# Designing a nanobody against a LytR/AlgR family response regulator

The target is a LytR/AlgR family response regulator transcription factor from Alteromonadales, possibly just one domain of it: MREVELKTITLKGDNKNDEINAAPHHILFIKSSDNYCEITIQEGASTSRKLLRVSLSGLLKQLPEKTIILRCHRSYAVNLQNIQHYSGNAGGLQLSLHTIDIKIPVSRSYVKVIKDALSLIPKSC

The starting binder is a nanobody: QVQLQESGGGLVQAGGSLRLSCAVSGIHDDQESVYWYRQAPGKQRELVAIILGGNIRLYADSAKGRFTISRDNTKNTVYLQMDNLKPEDTAVYYCNAFSEPQKYWGQGTQVTVSS

Predicted complex (target, then binder):
């Protein structure tokens, strides 16, 4: 299989020297915790976690538009391209990812936005 | 107080273009989502395009390749550029904004595409 060239970007935290490099379309999800974000990234067959002292909103503003990473909970954002399926109802969803066995919560206020966005993303049958 | 005002509709010949505008005021959410819907007479309202927080743009199949959604944050305005219009695009077009937990609707703007 050919290796696909990946472009990385620099994501910056609140402090001058707080930065990380990541390929945005390899980001699986982001969890905010207190005053930092934990960014889970697919690296071949495994994943890595990188930390950045920044708000979830501040981090999301730095991502390129082609990367469909969307807040789905006060503490989570998820890459919609990696969603395998979801379960739940209008009160909340649980998202399953293709590559890791973790459920990502979608809070009530984000259910409509997440469902609508997923309805427009091309799917492989 | 949140307000949405659509404009830019009108009568256009098939193959022509229109740019719809949705002026959004009173929302202070960093990650607000703005939707364009349309509703033709006797049909259900259908989703046309979405622009999400970080300028993520998604389109229904009927709009892909012909319509472009965009946002100008300095004017708090979302646009729907509609090119190569067809008579079946005739509808009232609505913008809709979602800012947790509320949905907000505009009054709609009529687009009529004649042959």
């Amino acid at each position: 299989m050919r290796e696909v060239e990946l472009k990385t970007i620099t994501l910056k935290g609140d402090n001058k020297n707080d930065e990380i490099n990541a390929a945005p379309h390899h980001i699986l999800f982001i969890k905010s915790s207190d005053n930092y974000c934990e960014i889970t990234i697919q690296e071949g067959a495994s994943t890595s976690r990188k930390l950045l002292r920044v708000s979830l909103s501040g981090l999301l503003k730095q991502l390129p538009e082609k990367t469909i990473i969307l807040r789905c909970h006060r503490s989570y954002a998820v890459n919609l391209q990696n969603i395998q399926h979801y379960s739940g109802n209008a009160g909340g969803l649980q998202l399953s990812l293709h590559t890791i066995d973790i459920k990502i919560p979608v809070s009530r206020s984000y259910v409509k936005v997440i469902k609508d966005a997923l309805s427009l993303i091309p799917k492989s049958c | 107080q949140v307000q949405l005002q659509e404009s830019g509709g009108g009568l256009v010949q098939a193959g022509g273009s229109l740019r719809l505008s949705c002026a959004v005021s009173g929302i202070h959410d960093d990650q607000e989502s703005v939707y364009w819907y349309r509703q033709a007479p006797g049909k259900q309202r259908e989703l046309v395009a979405i622009i999400l927080g970080g300028n993520i743009r998604l389109y229904a199949d009927s709009a892909k390749g012909r319509f472009t959604i965009s946002r100008d944050n300095t004017k708090n305005t979302v646009y729907l550029q509609m090119d190569n219009l067809k008579p079946e695009d005739t509808a009232v077009y609505y913008c809709n904004a979602f800012s947790e937990p509320q949905k907000y609707w505009g009054q709609g703007t009529q687009v009529t595409v004649s042959s």

Residues are numbered sequentially along each chain, with no antibody numbering scheme. Every structure here, and every gain, loss or tie, is a computational estimate rather than a measurement.

The site spans helices, strands and loops. The target's Leu70, on a strand, and Ile68, in a loop, offer hydrophobic surface, as do its helical Val113, Ala117 and Leu120. Polar and charged target residues include Lys61, Glu65, Arg71, Ser109, Lys112 and Asp116. The nanobody meets this surface with all three CDR loops and a little framework. Each candidate is built on the best design so far, the incumbent, and compared with it.

1. The first candidate carries Asn55Pro and Tyr59Asn, both in CDR2. Asn55 only grazes the target's Glu65, and Tyr59 grazes its Leu120. Predicted binding is much weaker, and no reliable pose emerges. Such faint contacts hardly explain the loss. Proline may restrict the loop's backbone, or Tyr59 may help support the nanobody's own structure.

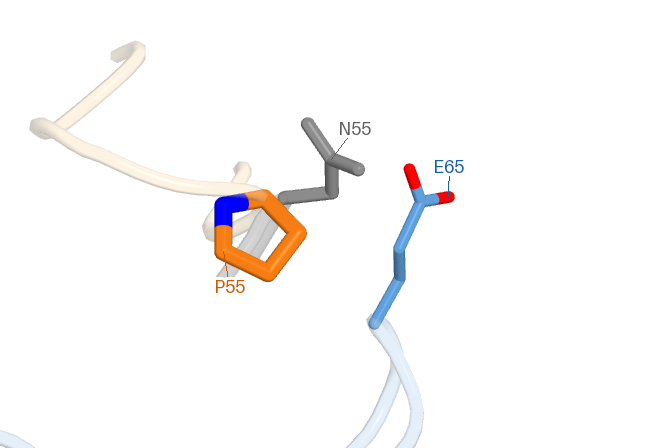
Asn55Pro near the target's Glu65, with the old side chain in gray, the new one in orange and target residues in blue. Throughout, dashed lines are the polar contacts of just the one model drawn; the discussion ignores those that don't recur across predictions.

2. Next come Tyr35His in CDR1 and Leu58Asp in CDR2. Tyr35 lies against the target's Asp116 and hydrogen bonds to it, while Leu58 rests on the target's Ala117 and Leu120. The pair is predicted to be strongly deleterious, leaving the binder's placement uncertain. Aspartate would bring a charge onto a hydrophobic patch, and the shorter histidine may not reach Asp116. Either could be responsible.

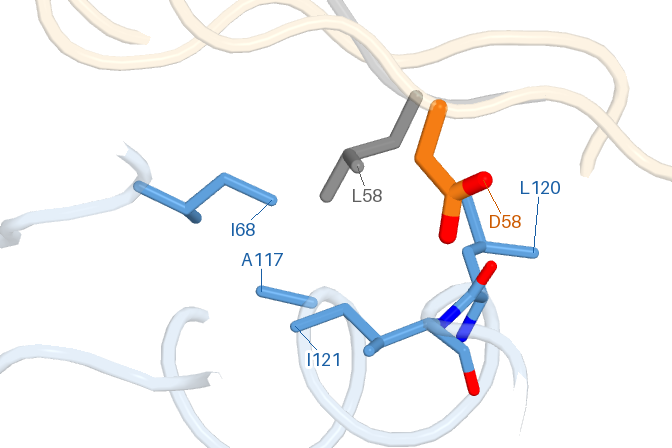
Leu58Asp, laid onto the earlier design's pose, with the target's Ile68, Ala117, Leu120 and Ile121.

3. Ile56Phe and Leu58Ile change two hydrophobic residues in CDR2. Ile56 sits against the target's Ile68, and Leu58 against its Ala117 and Leu120. This candidate ranks lower and has no dependable pose. Both replacements are still hydrophobic, so shape is the likely issue: phenylalanine is bulkier, and isoleucine branches closer to the backbone than leucine does.

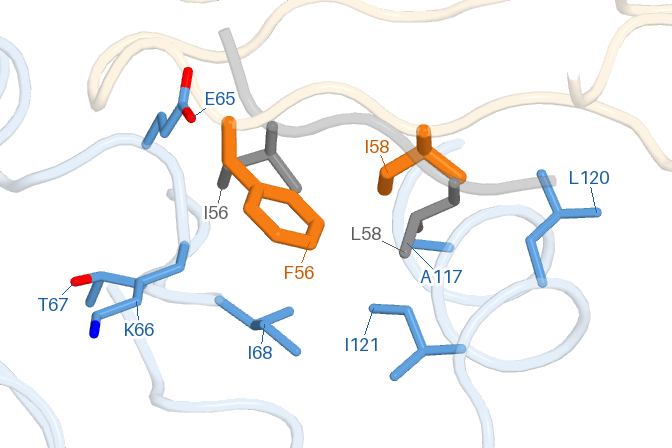
Ile56Phe and Leu58Ile beside the target's Glu65 to Ile68, Ala117, Leu120 and Ile121.

4. This candidate pairs Ile50Val in CDR2 with Phe98Tyr in CDR3. Ile50 contacts the target's Asp116 and Leu120, and Phe98 its Ser109 and Val113. The combination is predicted to be neutral, so the incumbent stays. Val50 only brushes Leu120, and Tyr98 leans on the target's Lys112. These conservative edits may each matter little, or their effects may cancel.

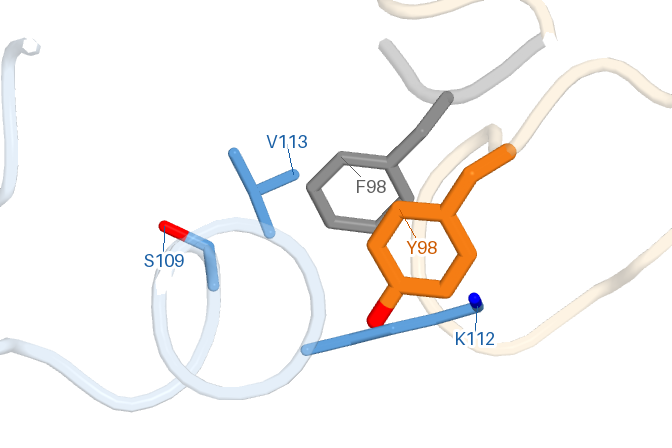
Phe98Tyr with the target's Ser109, Lys112 and Val113.

5. Ser33Tyr enlarges a CDR1 residue that scarcely reaches the target's Val113, and Glu100Asp shortens a CDR3 residue lying against its Ser109. Predicted binding is stronger, and both edits enter the incumbent. Tyr33 now packs against Val113 and hydrogen bonds to the backbone of the target's Arg71. Asp100 hydrogen bonds to the target's Ser109 and Tyr110 and rests against the latter. The ring probably fills space that serine left empty, while the shorter acid may sit better among the hydroxyls. The credit cannot be divided between them.

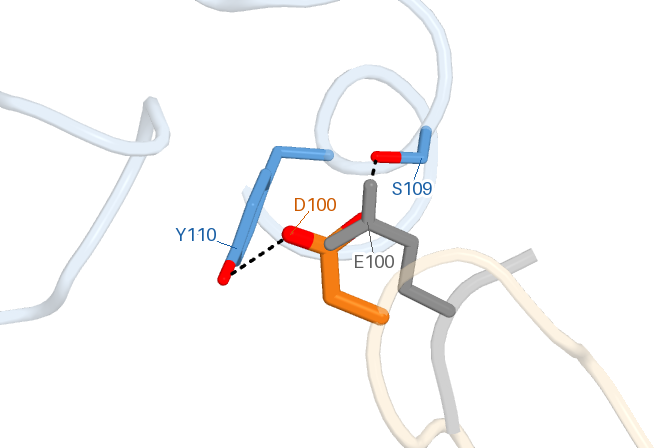
Glu100Asp with the target's Ser109 and Tyr110.

6. Gln31Asp in CDR1 comes with Pro101Leu in CDR3. Gln31 makes glancing contact with the target's Ser57 and Leu60, as Pro101 does with its Ser109. The candidate ranks far lower, and the model cannot place it with confidence. The old contacts offer little explanation. Proline may hold CDR3 in a useful shape, or another acid may be unwelcome next to the binder's Asp30 and Glu32.

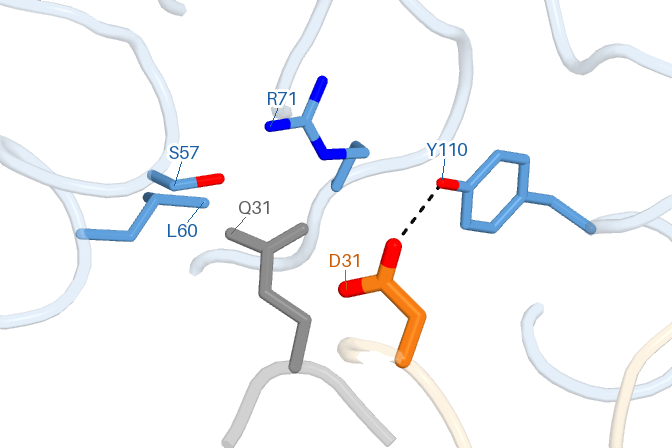
Gln31Asp with the target's Ser57, Leu60, Arg71 and Tyr110.

7. Ile50Lys and Arg57Ala both fall in CDR2. Ile50 lies on the target's Asp116 and Leu120. The binder's Arg57, which began in a salt bridge with the target's Glu65, only skims it in this incumbent. The edits are expected to hurt badly, and no convincing pose remains. Lysine could in principle pair with Asp116, but partly burying its charge beside Leu120 probably costs more. Losing the arginine may add to the damage.

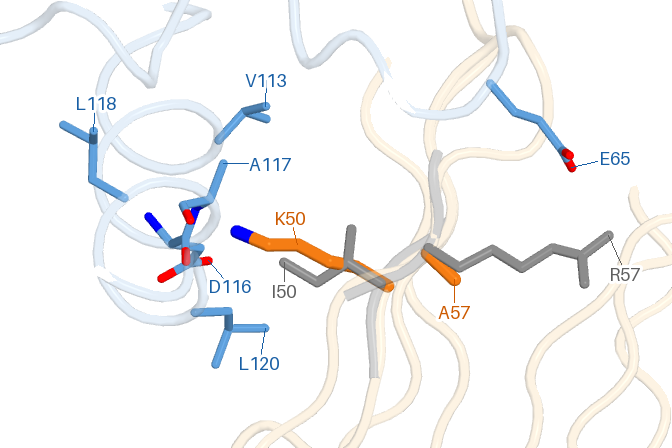
Ile50Lys and Arg57Ala, laid onto the earlier design's pose, with the target's Glu65, Val113 and Asp116 to Leu118, plus Leu120.

8. Tyr59Arg in CDR2 and Pro101Ile in CDR3 replace residues in light contact with the target's Leu120 and Ser109, respectively. Predicted binding is weaker. Arg59 still just grazes Leu120, and Ile101 has no consistent partner. Nearby, the binder's Phe98 and Asp100 stop packing against the target's Tyr110, and Asp100 loses its hydrogen bond to Ser109. Those losses fit the idea that Pro101 positions its CDR3 neighbors, although it is never edited alone.

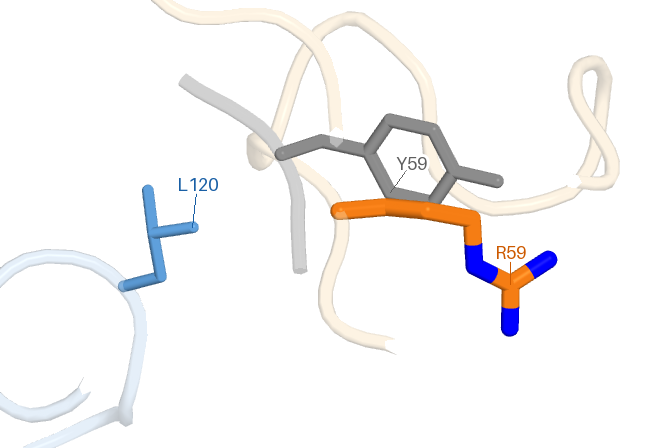
Tyr59Arg with the target's Leu120.

9. Leu58Ile returns, now with Phe98Met. Here Leu58 covers the target's Ala117, Leu120 and Ile121, and Phe98 covers its Ser109, Tyr110 and Val113. The pair is predicted to destabilize the complex, and the pose shifts. Met98 keeps the same partners, but Ile58 trades Ala117 and Ile121 for the target's Leu70. The binder's Asp100 finds hydrogen bonds to the target's Ser107 and Arg74 backbone. Meanwhile, the binder's Tyr35 and Ile50 stop packing on Asp116, and its framework Tyr37 loses a hydrogen bond to the target's Lys112. The new contacts apparently do not repay the looser grip on that helix.

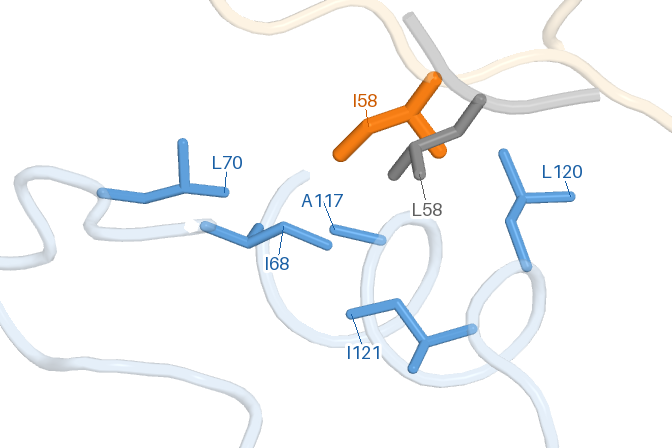
Leu58Ile with the target's Ile68, Leu70, Ala117, Leu120 and Ile121.

10. Leu52Phe and Ile56Thr alter CDR2 residues that rest on the target's Leu70 and Ile68, respectively. The candidate ranks higher and becomes the incumbent. Phe52 stays on Leu70, while Thr56 hydrogen bonds to the backbone of the target's Glu65 and Thr67. The binder's Tyr33 and Ile50 pick up the target's Tyr110 and Ala117, though Tyr35 no longer packs on Asp116 and Asp100 gives up its bond to Tyr110. A broader ring plausibly covers Leu70 better, and a small hydroxyl side chain suits a loop with exposed backbone. Either or both may drive the gain.

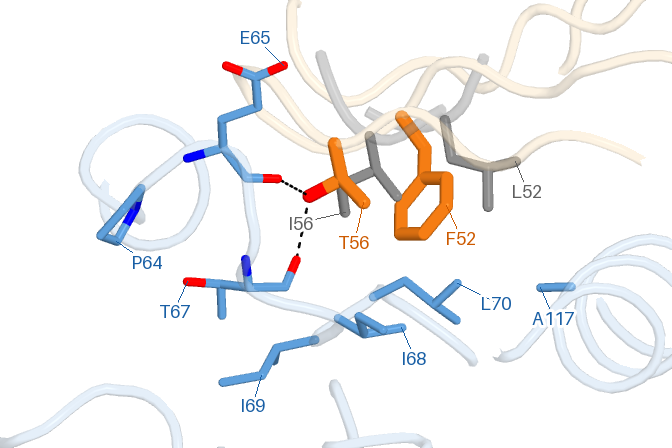
Ile56Thr and Leu52Phe with the target's Pro64, Glu65, Thr67 to Leu70 and Ala117.

11. The edits here are Leu58Val and Asp100Thr. Leu58 now spans the target's Ile68, Ala117, Leu120 and Ile121, while Asp100 hydrogen bonds to its Ser109 and lies against Tyr110. Together they are predicted to be deleterious. Val58 keeps only Leu120, and Thr100 merely brushes Tyr110. Added packing by the binder's Tyr35, Phe52 and Thr56 does not compensate, and its Tyr33 slips off the target's Leu70. Valine seems too short to span the patch, and threonine may lack the reach or charge that serves aspartate.

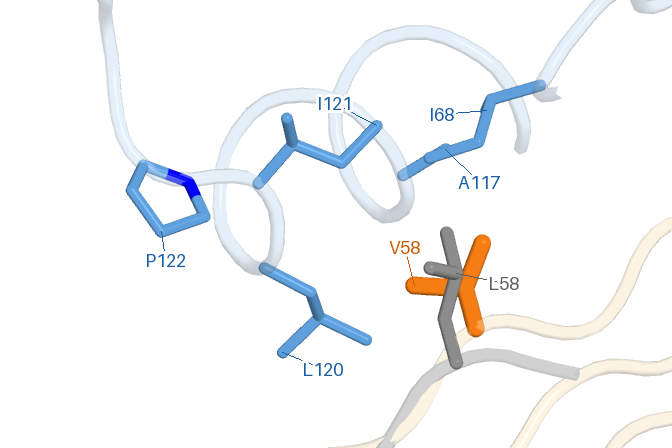
Leu58Val with the target's Ile68, Ala117, Leu120, Ile121 and Pro122.

12. Thr56Arg is combined with Phe98Tyr. Thr56 hydrogen bonds to the target's backbone at Glu65 and Thr67, and Phe98 sits on its Ser109, Tyr110 and Val113. Predicted binding is weaker. Arg56 stretches along the target's Leu63, Pro64, Glu65 and Thr67 and bonds to the backbone of Leu60 and Ile69. Tyr98, however, retains only Val113, and the binder's Ile50 leaves the target's Leu120. The long arginine may gain its contacts by displacing the rest of the interface, so a well-connected side chain need not mean a better design.

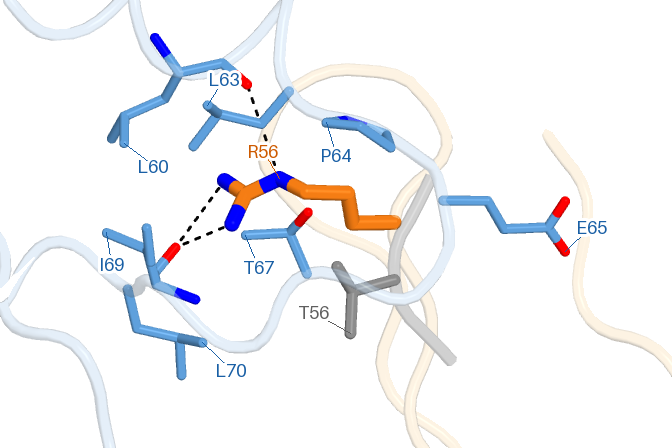
Thr56Arg with the target's Leu60, Leu63 to Glu65, Thr67, Ile69 and Leu70.

13. This candidate makes Tyr33Asn and Phe52His. Tyr33 touches the target's Leu70, Arg71, Tyr110 and Val113 and bonds to the Arg71 backbone, while Phe52 also lies on Leu70. It ranks far lower, with no trustworthy pose. Both replacements are smaller and more polar, which probably strips the hydrophobic cover from Leu70 and Val113.

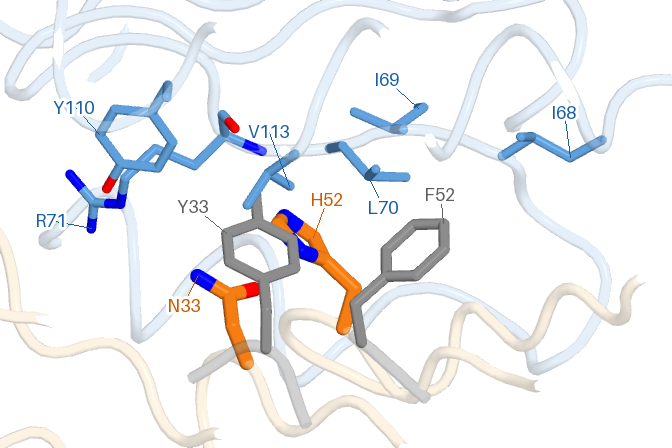
Phe52His and Tyr33Asn with the target's Ile68 to Arg71, Tyr110 and Val113.

14. Gly53Glu adds a side chain at a CDR2 position with no lasting target contact. With it comes Phe98Tyr, at the residue covering the target's Ser109, Tyr110 and Val113. Predicted binding is much stronger, and both edits are carried forward. Glu53 forms a salt bridge with the target's Arg71 and a hydrogen bond to its Ser57. Tyr98 hydrogen bonds to Ser109 and packs against it and Tyr110. The binder's Tyr33 leaves Leu70 and moves its backbone hydrogen bond from Arg71 to Ser109, while Tyr35 grips the target's Asp116 again. Because Phe98Tyr also appears in a neutral candidate and a weaker one, the new charge pair is a tempting explanation. Those candidates differ in other ways, however, and the two edits may cooperate here.

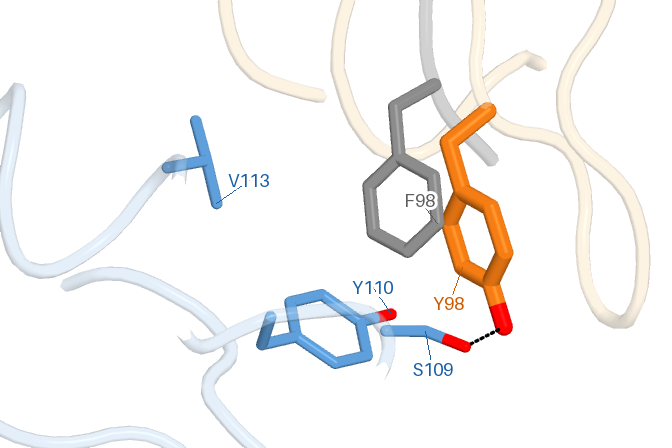
Phe98Tyr with the target's Ser109, Tyr110 and Val113.

15. Thr56Val swaps a hydroxyl for a methyl on a residue that now rests on the target's Leu70. Tyr98Asn removes the ring that contacts its Ser109 and Tyr110 and hydrogen bonds to Ser109. These edits are expected to hurt. Val56 packs against the target's Glu65, Ile68 and Leu70, but Asn98 makes no stable contact. The binder's Asp30 also loses its salt bridge to the target's Lys61, and Ile50 moves from Val113 to Leu120. Asparagine is probably too short to stand in for the ring, though valine may share the blame.

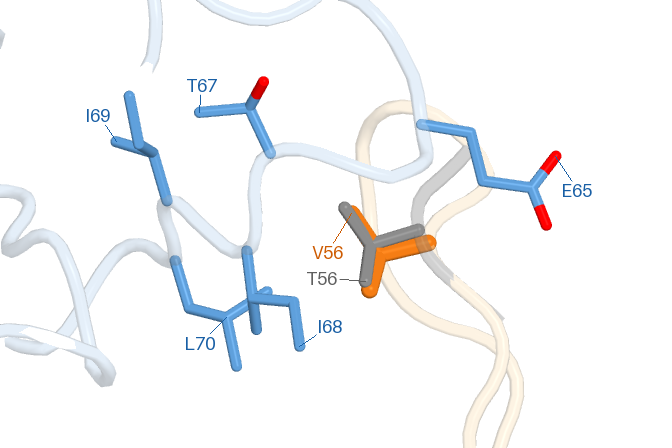
Thr56Val with the target's Glu65 and Thr67 to Leu70.

16. Tyr35Lys and Ile50Lys replace two residues that lie on the target's Val113. Tyr35 also packs against its Asp116 and hydrogen bonds to it. The pair is predicted to destabilize the complex severely, and no clear pose is found. Although Asp116 offers an opposite charge, the lysines would crowd a partly hydrophobic surface near the target's own Lys112. This echoes candidate 7, which also has lysine at position 50.

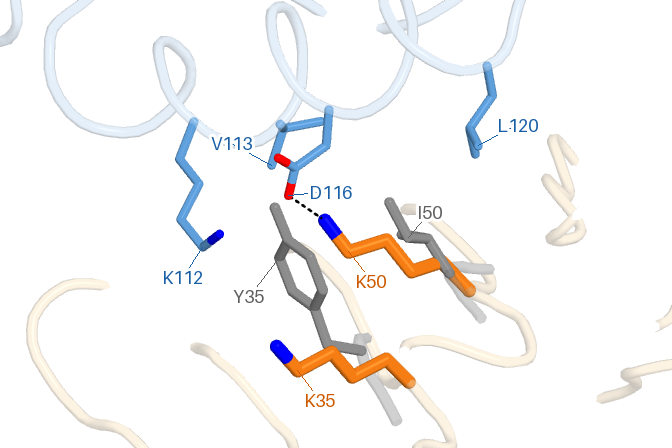
Tyr35Lys and Ile50Lys with the target's Lys112, Val113, Asp116 and Leu120.

The best design overall is candidate 14: QVQLQESGGGLVQAGGSLRLSCAVSGIHDDQEYVYWYRQAPGKQRELVAIIFEGNTRLYADSAKGRFTISRDNTKNTVYLQMDNLKPEDTAVYYCNAYSDPQKYWGQGTQVTVSS

It carries Ser33Tyr, Leu52Phe, Gly53Glu, Ile56Thr, Phe98Tyr and Glu100Asp. Its predicted binding is much stronger than that of the starting nanobody, and its interface is modelled with confidence.

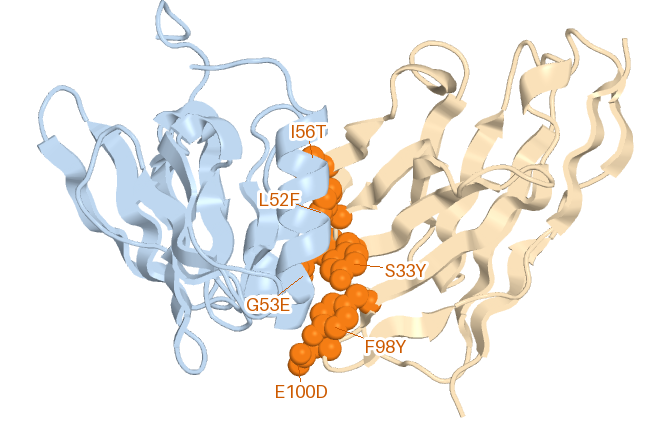
The whole final complex, with the target in pale blue, the binder in pale orange and side chains that differ from the start as orange spheres.

So what does this target want? Since the edits all come in pairs, preferences at single positions are inferences. The predictions favor a hydrophobic center, with the binder's Phe52 over the target's Leu70 and Val113, Ile50 on Val113, and framework Leu47 on Leu120. Binder position 58 appears to need leucine's shape to cover the target's Ala117, Leu120 and Ile121, as every candidate replacing it ranks lower. Tyrosines at binder positions 33, 35 and 98 combine packing with hydrogen bonds, Tyr35 to the target's Asp116 and the others to its Ser109. Position 56 does best with compact threonine, which ends up against Leu70.

Around that center, the predictions favor complementary charges: the binder's Asp30 with the target's Lys61, Glu53 with Arg71, Arg57 with Glu65 and Asp100 with Arg74. They disfavor charges in the hydrophobic center at binder positions 35, 50 and 58, small polar replacements for the rings at 33, 52 and 98, and bulky side chains at 56. They also suggest leaving the binder's Tyr59 and Pro101 in place, however little those residues touch the target.